# Designing a minibinder for the helical surface of FlgN

The binder covers a long, mostly helical surface of FlgN, a protein from Bacillota, where hydrophobic patches alternate with clusters of charged side chains. The starting design has 83 residues in two helices, and the first helix makes most of the contacts.

Target sequence: MKERRICLSLKPIIDILEELLHLHVEFVDLSKTKTNVVKNGDVDTLSSIIARERKLSRKMEKVEKERQQYMATWFEANQPQKQEQTVTTLLSQVESEKDKEQLIELTTELVRTMAQLKQQEQLNRMLIQQSLQFVHFSLDLMNPTIESMNYGTDKEKQVRTKQSLFDSKV

Starting binder: EEEEGDEEAERALFAFFFLAFFSRRRYRRRLERIRHRFLRGDDDEDDDDDDEEEEEEEEEEETDEEIEEAIKAYYKAKRRAKK

The two are predicted to dock like this:
């Protein structure tokens, strides 16, 4: 029964993957800049980077939703009973070796870039946390009563829990 | 005199890093969703609706305003402390 449908082109999914990769590379570069900005204490630049990261992550999510929608459409047209609609499953169905090689290259690079982004963001989170603790110590030296600095948006999470991030080393 | 300006600047800086540290939760969660869906596929029931997305965007905008106010307060206090 697959033989009588119009075979959907792979070009849209290739284009979506290229855009997703480009956005992730852009985010990695921004995240590396953030590392240096946090180290230098440049609060203006850091604020600007954080705002840009939020806009970029929203765009990345929209493109990822487009990828999911196109994958669902492709599998409905070509493999309607397939339950796993992954890029790996798509690759097993691609007949053109040229397209297959291109998809493998894009997917491999995207996964590597995602891992790189995760590592860079973990470093940045630690550096910001260290900066927060340093300022907290400075305030404690000036005035031991700083509970009024706690904003209500995170009332469930106690300051004490956040301050134990070091896990007293044994 | 100058000590008051320094303390005000440090409080504003604390507010800035506090907001920056906790505001990252939402887009970090977004990035993890993207990564998880791409690597694991789309069998995840926990990935949720447009309603959550709209709430996250509103909370991010409110946090951006608070961050900007903290930075303004920091530089205002820093200017006073220089005297």
């Amino acid at each position: 029964m697959k033989e009588r449908r119009i075979c959907l082109s792979l070009k849209p999914i290739i284009d979506i993957l290229e855009e997703l990769l480009h956005l992730h590379v852009e985010f990695v570069d921004l995240s590396k800049t953030k590392t240096n900005v946090v180290k230098n204490g440049d609060v203006d630049t850091l604020s600007s980077i954080i705002a840009r990261e939020r806009k970029l992550s929203r765009k990345m999510e929209k493109v990822e939703k487009e990828r999911q929608q196109y994958m669902a459409t492709w599998f409905e047209a070509n493999q309607p009973q397939k339950q796993e609609q992954t890029v790996t499953t798509l690759l097993s169905q691609v007949e053109s070796e040229k397209d297959k090689e291109q998809l493998i290259e894009l997917t491999t690079e995207l996964v590597r870039t995602m891992a790189q982004l995760k590592q860079q963001e973990q470093l940045n989170r630690m550096l910001i946390q260290q900066s927060l603790q340093f300022v907290h110590f400075s305030l404690d030296l000036m005035n031991p009563t700083i509970e009024s600095m706690n904003y209500g948006t995170d009332k469930e999470k106690q300051v004490r829990t956040k301050q134990s991030l070091f896990d007293s080393k044994v | 005199e100058e000590e008051e300006g320094d303390e005000e600047a440090e409080r504003a800086l604390f507010a800035f890093f506090f907001l920056a540290f906790f505001s990252r939760r939402r887009y970090r969660r977004r990035l993890e969703r993207i990564r998880h869906r791409f690597l694991r596929g789309d069998d995840d029931e926990d990935d949720d609706d447009d309603d959550e997305e709209e709430e996250e965007e509103e909370e991010e905008e409110e946090t951006d305003e608070e961050i900007e106010e903290a930075i303004k307060a920091y530089y205002k206090a820093k200017r006073r402390a220089k005297k």

All structures and binding outcomes here are computed predictions, not measurements. Each step mutates the current lead, meaning the best binder so far, and is compared with it.

## Step 1

Q: Binder F21 rests against target R125, I128 and Q129, while binder R30 contacts target S57 and R58 and forms a salt bridge with E61. What does F21Q/R30N do?

A: The predicted effect is strongly negative, and the starting design stays. No reliable bound arrangement emerges. Short, neutral asparagine cannot reproduce the salt bridge, which may matter, but the two mutations are not tested separately.

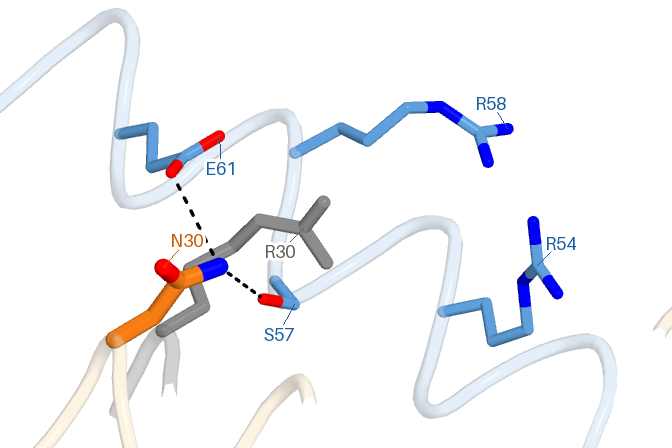
R30N is shown with target R54, S57, R58 and E61, with the old side chain gray, the new one orange and target residues blue. These views use one predicted model apiece and draw its polar contacts as dashes; some don't hold up in repeat predictions, and the text doesn't count them.

## Step 2

Q: Binder F14 touches target L132, V135, H136, L139 and M149, and binder D64 pairs with target R54. How does F14N/D64E fare?

A: It has a large negative predicted effect and is dropped. The binder cannot be placed with confidence. Since D64E preserves the charge, the likelier cause is putting a small polar group where a ring covered a hydrophobic patch.

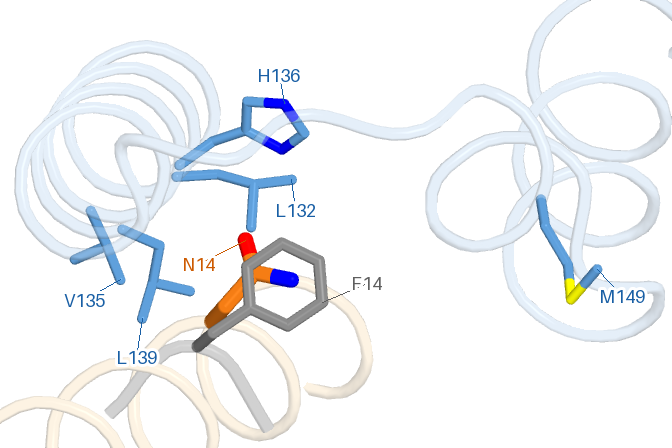
F14N is shown with target L132, V135, H136, L139 and M149.

## Step 3

Q: What follows from R30W/R37H/F38H/E60A? Binder R30 and E60 form salt bridges with target E61 and R58, respectively. Binder R37 touches target Q68, and binder F38 sits among target L17, R67, V87, T107, L110 and M114.

A: The predicted effect is strongly negative, so the lead is unchanged. The modelled complex is too uncertain to read. Removing two salt bridges and making the pocket's occupant more polar could both contribute.

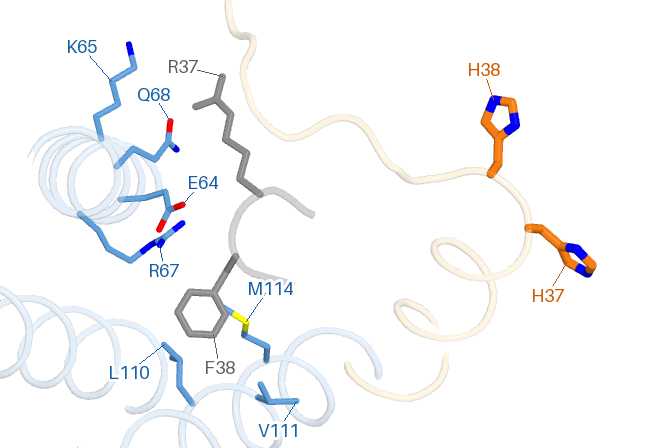
F38H/R37H is overlaid on the earlier pose, beside target E64, K65, R67, Q68, L110, V111 and M114.

## Step 4

Q: Binder F16 lies against target V43, L46 and S47, and binder L39 against target V111. What happens with F16L/L39M?

A: The pair is discarded for a large negative predicted effect, with no dependable pose. Both replacements remain hydrophobic, which suggests that size or shape matters at one or both sites.

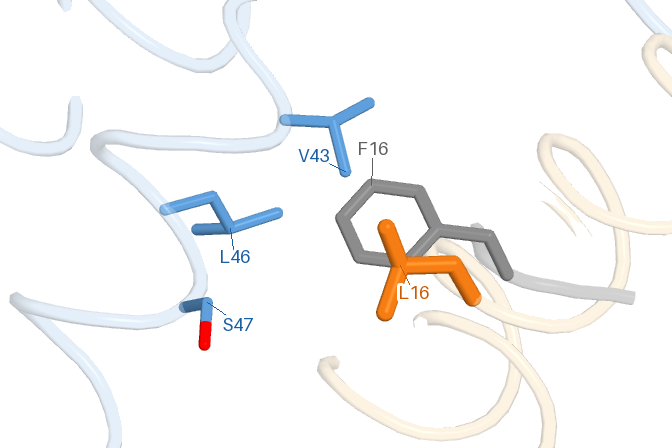
F16L is shown with target V43, L46 and S47.

## Step 5

Q: Binder E10 contacts target S138, L139 and M142, while binder R28 sits near target R125. What does E10L/R28E bring?

A: The predicted effect is positive, and this becomes the current lead. Binder L10 keeps the same neighbours and probably suits their largely nonpolar character better. Binder E28 turns repulsion from target R125 into a salt bridge, although it lies near acidic target E121. Either mutation, or both, could supply the gain.

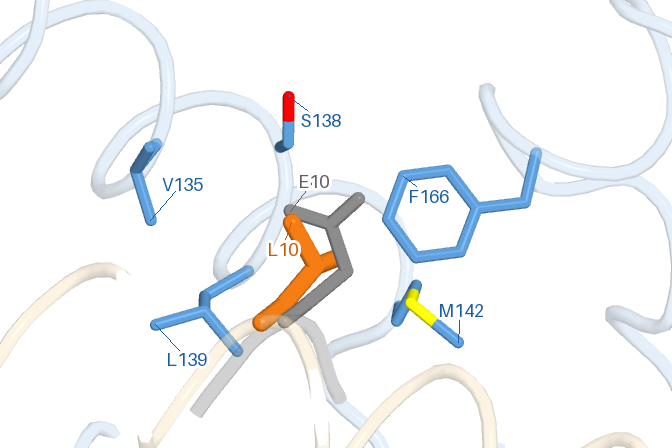
E10L is shown with target V135, S138, L139, M142 and F166.

## Step 6

Q: How does D6G/F16M/S23Q/R37A compare? Binder D6 grazes target M142, binder F16 covers the target's V43 patch, and binder S23 hydrogen-bonds to target R54. Binder R37 now pairs with target E61 and touches E64 and Q68.

A: A strongly negative predicted effect rules it out. Binder M16 keeps the ring's neighbours and binder Q23 leans on target I50 and R54, but the hydrogen bond and salt bridge disappear. Those losses may contribute, as may glycine's tendency to loosen helices.

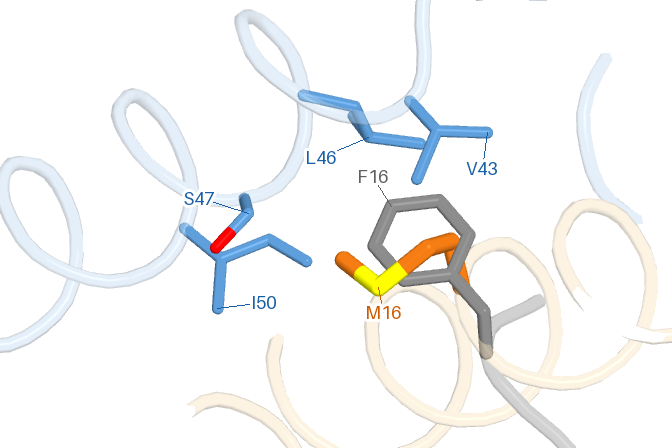
F16M is shown with target V43, L46, S47 and I50.

## Step 7

Q: Binder Y27 touches target F27 and hydrogen-bonds to target K34, E53 and E121. Binder I71 only brushes target V43, D44 and S47. What comes of Y27L/I71L?

A: Both mutations are carried forward, with a positive predicted effect. Binder L27 gives up the hydrogen bonds but still lies against target F27 and E53, while binder L71 settles onto target V43. Better nonpolar fit may outweigh the lost bonds, since polar groups can also bond to water.

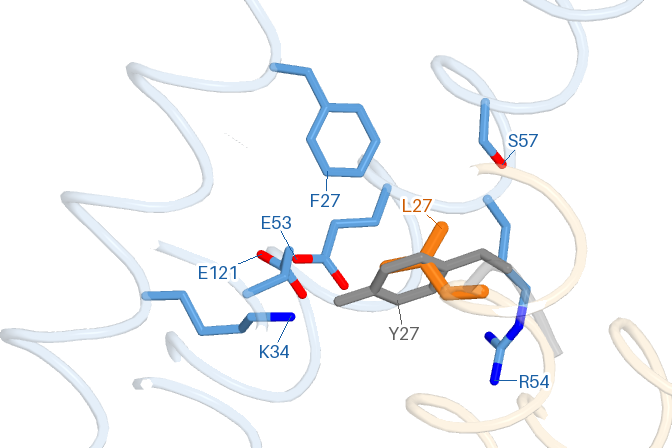
Y27L is shown with target F27, K34, E53, R54, S57 and E121.

## Step 8

Q: Binder D46 is in the loop, with no lasting target contact, and binder Y75 hydrogen-bonds to target D44. What does D46Q/Y75R do?

A: The predicted effect is neutral, and the current lead stays. Binder Q46 remains unengaged, while binder R75 forms a salt bridge with target D44. One polar interaction apparently substitutes for another.

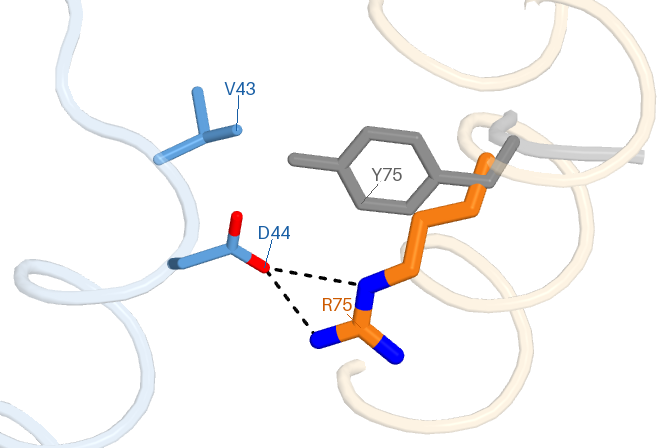
Y75R is shown with target V43 and D44.

## Step 9

Q: Binder R24, R30 and D64 form salt bridges with target E121, E61 and R54, respectively, and binder L71 touches target V43. What is the result of R24D/R30Y/D64W/L71W?

A: The predicted effect is large and negative, so none is kept. The binder shifts, and neither tryptophan finds a steady partner. Binder D24 pairs with target K34 but faces the like charge of E121, while binder Y30 reaches target E61 without a salt bridge. Added bulk and disrupted charge pairing may share the blame.

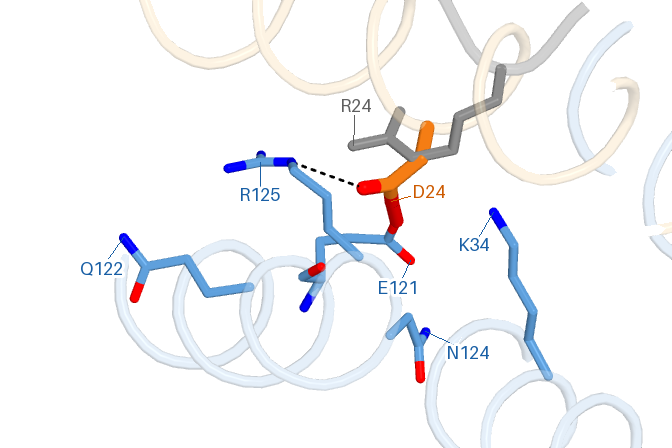
R24D is shown with target K34, E121, Q122, N124 and R125.

## Step 10

Q: Binder R11 leans on target L139, and binder L13 on target V135. How does R11G/L13D turn out?

A: Its predicted effect is strongly negative, and it is set aside. Binder G11 loses the contact with target L139, while binder D13 stays against target V135. Pressing a charge onto a nonpolar surface is probably costly, and glycine may weaken the helix.

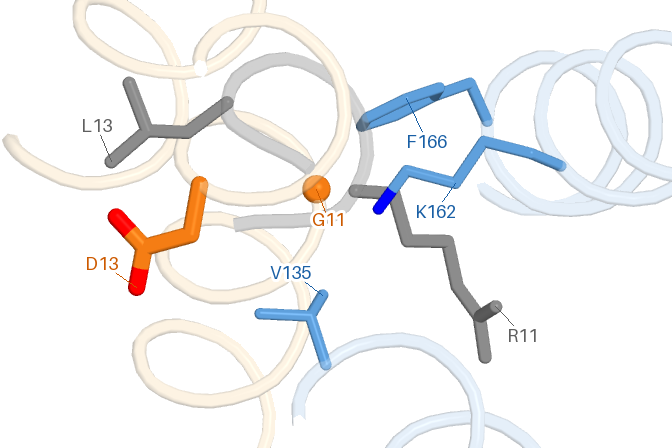
L13D/R11G is shown with target V135, K162 and F166, with the old binder overlaid on the new pose.

## Step 11

Q: What about L10V/R11I/A20Y/F38R? Binder L10 and R11 both touch target L139, binder A20 skims target I50 and I128, and binder F38 fills the pocket around target L17, L20, L110 and M114.

A: The lead stays, as the predicted effect is strongly negative. Binder V10 keeps its contacts, I11 makes little contact, and Y20 gains a hydrogen bond to target K34. Binder R38 leaves the pocket, a plausible main cost, since a hydrophobic cavity accommodates charge poorly.

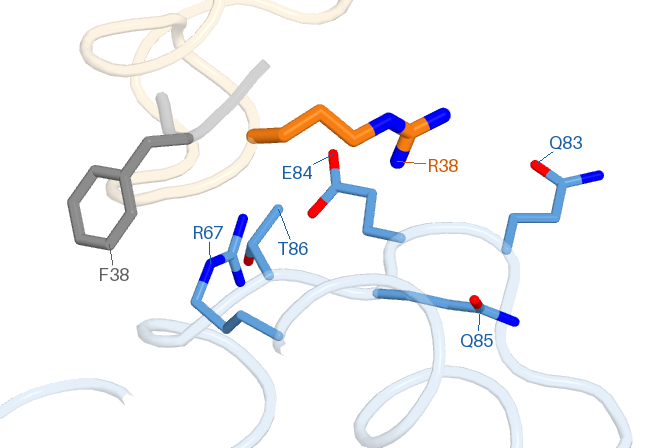
F38R is shown with target R67, Q83, E84, Q85 and T86, with the old binder overlaid on the new pose.

## Step 12

Q: Binder F16 covers target V43, L46 and S47, and binder F17 spans target V43, S131, L132 and V135. Binder E2 and D42 make little or no contact. What does E2F/F16V/F17L/D42T yield?

A: It yields a large negative predicted effect and is rejected. Binder V16 retains only target V43, and binder L17 only target S131 and L132. Binder F2 reaches target M142, but this apparently cannot offset the surface that the smaller side chains uncover.

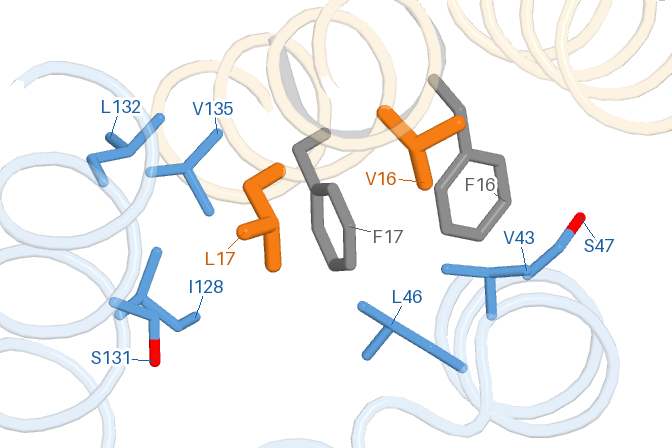
F17L/F16V is shown with target V43, L46, S47, I128, S131, L132 and V135.

## Step 13

Q: Binder R11 touches target L139, binder F38 occupies its pocket, binder D64 pairs with target R54, and binder I67 meets target I50. How does R11M/F38Y/D64N/I67T perform?

A: The predicted effect is negative, leaving the lead in place. Binder M11 keeps its contact, and Y38 stays in the pocket but loses target L20 and T107. Binder N64 and T67 scarcely reach the target. Poorer pocket fit and a looser second helix are both plausible causes.

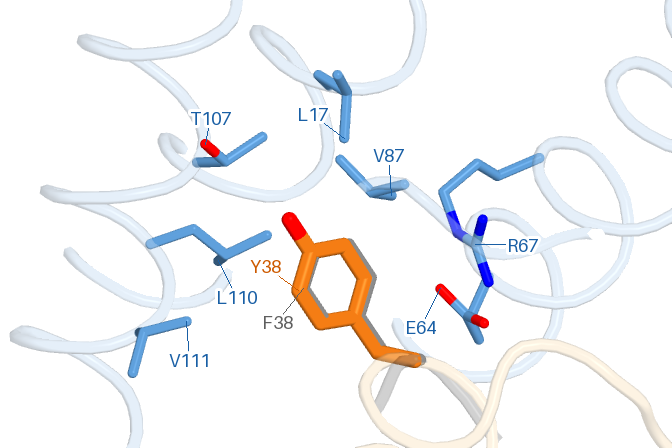
F38Y is shown with target L17, E64, R67, V87, T107, L110 and V111.

## Step 14

Q: What happens with E7R/F18K/R24Q/D64E? Binder E7 hydrogen-bonds to target N143, binder F18 touches target L132, and binder D64 pairs with target R54. Binder R24 pairs with target E121, close to target K34 and R125.

A: A positive predicted effect makes this the current lead. Binder Q24 hydrogen-bonds to both target K34 and E121, so a neutral amide may suit this mixed-charge site better than arginine or aspartate. Binder E64 keeps its salt bridge and adds target A51, binder R7 bonds to the backbone of target M142, and binder K18 makes little contact. No single mutation can take the credit.

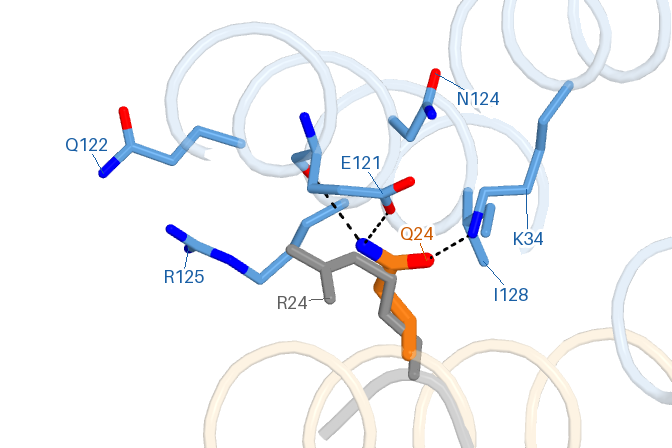
R24Q is shown with target K34, E121, Q122, N124, R125 and I128.

## Step 15

Q: Binder E2 has no steady partner, and binder D42, in the loop, just grazes target Q68. What follows from E2R/D42P?

A: The predicted effect is negligible, and neither is adopted. Binder R2 stays free and P42 only brushes target Q68 and Q85, so both are probably too peripheral to matter much.

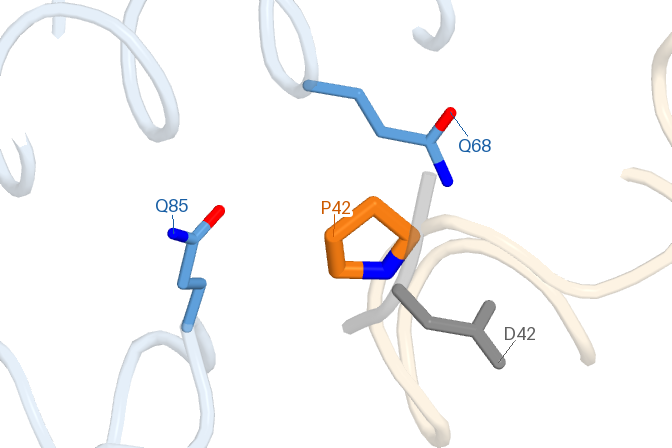
D42P is shown with target Q68 and Q85.

## Step 16

Q: Binder F21 covers target R125, I128 and Q129, and binder R25 also touches target R125. Binder R26 and K82 have no lasting target contacts. What does F21A/R25D/R26A/K82A do?

A: The current lead is retained, as the predicted effect is neutral. Binder A21 loses most of the ring's contact, while binder D25 gains a salt bridge with target R125. The changes may cancel, or the ring may contribute little.

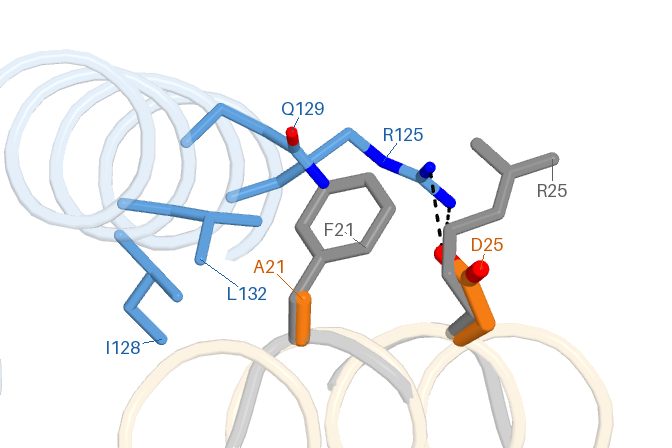
F21A/R25D is shown with target R125, I128, Q129 and L132.

## What this target wants from a binder

The best design comes from step 14 and carries E7R/E10L/F18K/R24Q/Y27L/R28E/D64E/I71L. Relative to the start, the predicted effect is strongly positive, and the interface is modelled with confidence.

Final binder: EEEEGDREALRALFAFFKLAFFSQRRLERRLERIRHRFLRGDDDEDDDDDDEEEEEEEEEEETEEEIEEALKAYYKAKRRAKK

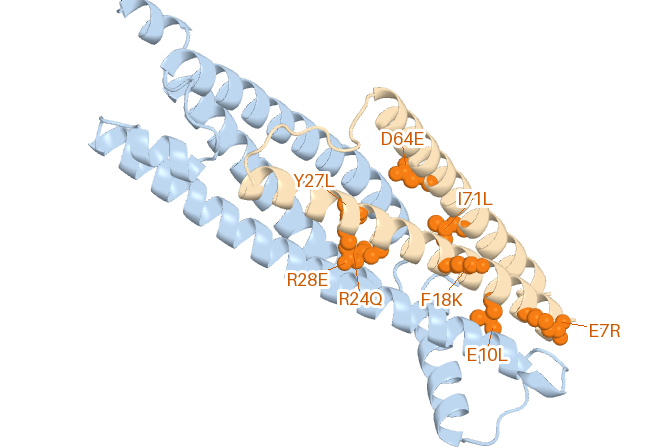
The final complex shows the target in pale blue and the binder in pale orange, with side chains that differ from the start as orange spheres.

Because every step combines mutations, preferences at single positions are inferences. The predictions favor phenylalanine at binder positions 14, 16 and 17, covering the patches around target V43 and L132 to L139, and at binder position 38, in the pocket by target L17 and L110. They favor leucine at binder positions 10, 13, 27 and 71. Binder F18 and F21 appear more replaceable.

At polar sites, the predictions favor matching the local charge: binder E28 beside target R125, binder R30 beside target E61, and binder E64 beside target R54. Where target K34 and E121 bring opposite charges together, they favor neutral glutamine at binder position 24.

They disfavor designs that shrink the four anchoring rings or make them polar, put a charge at binder position 13 or 38, introduce glycine into the first helix, or trade the salt bridges at binder positions 30 and 64 for neutral side chains.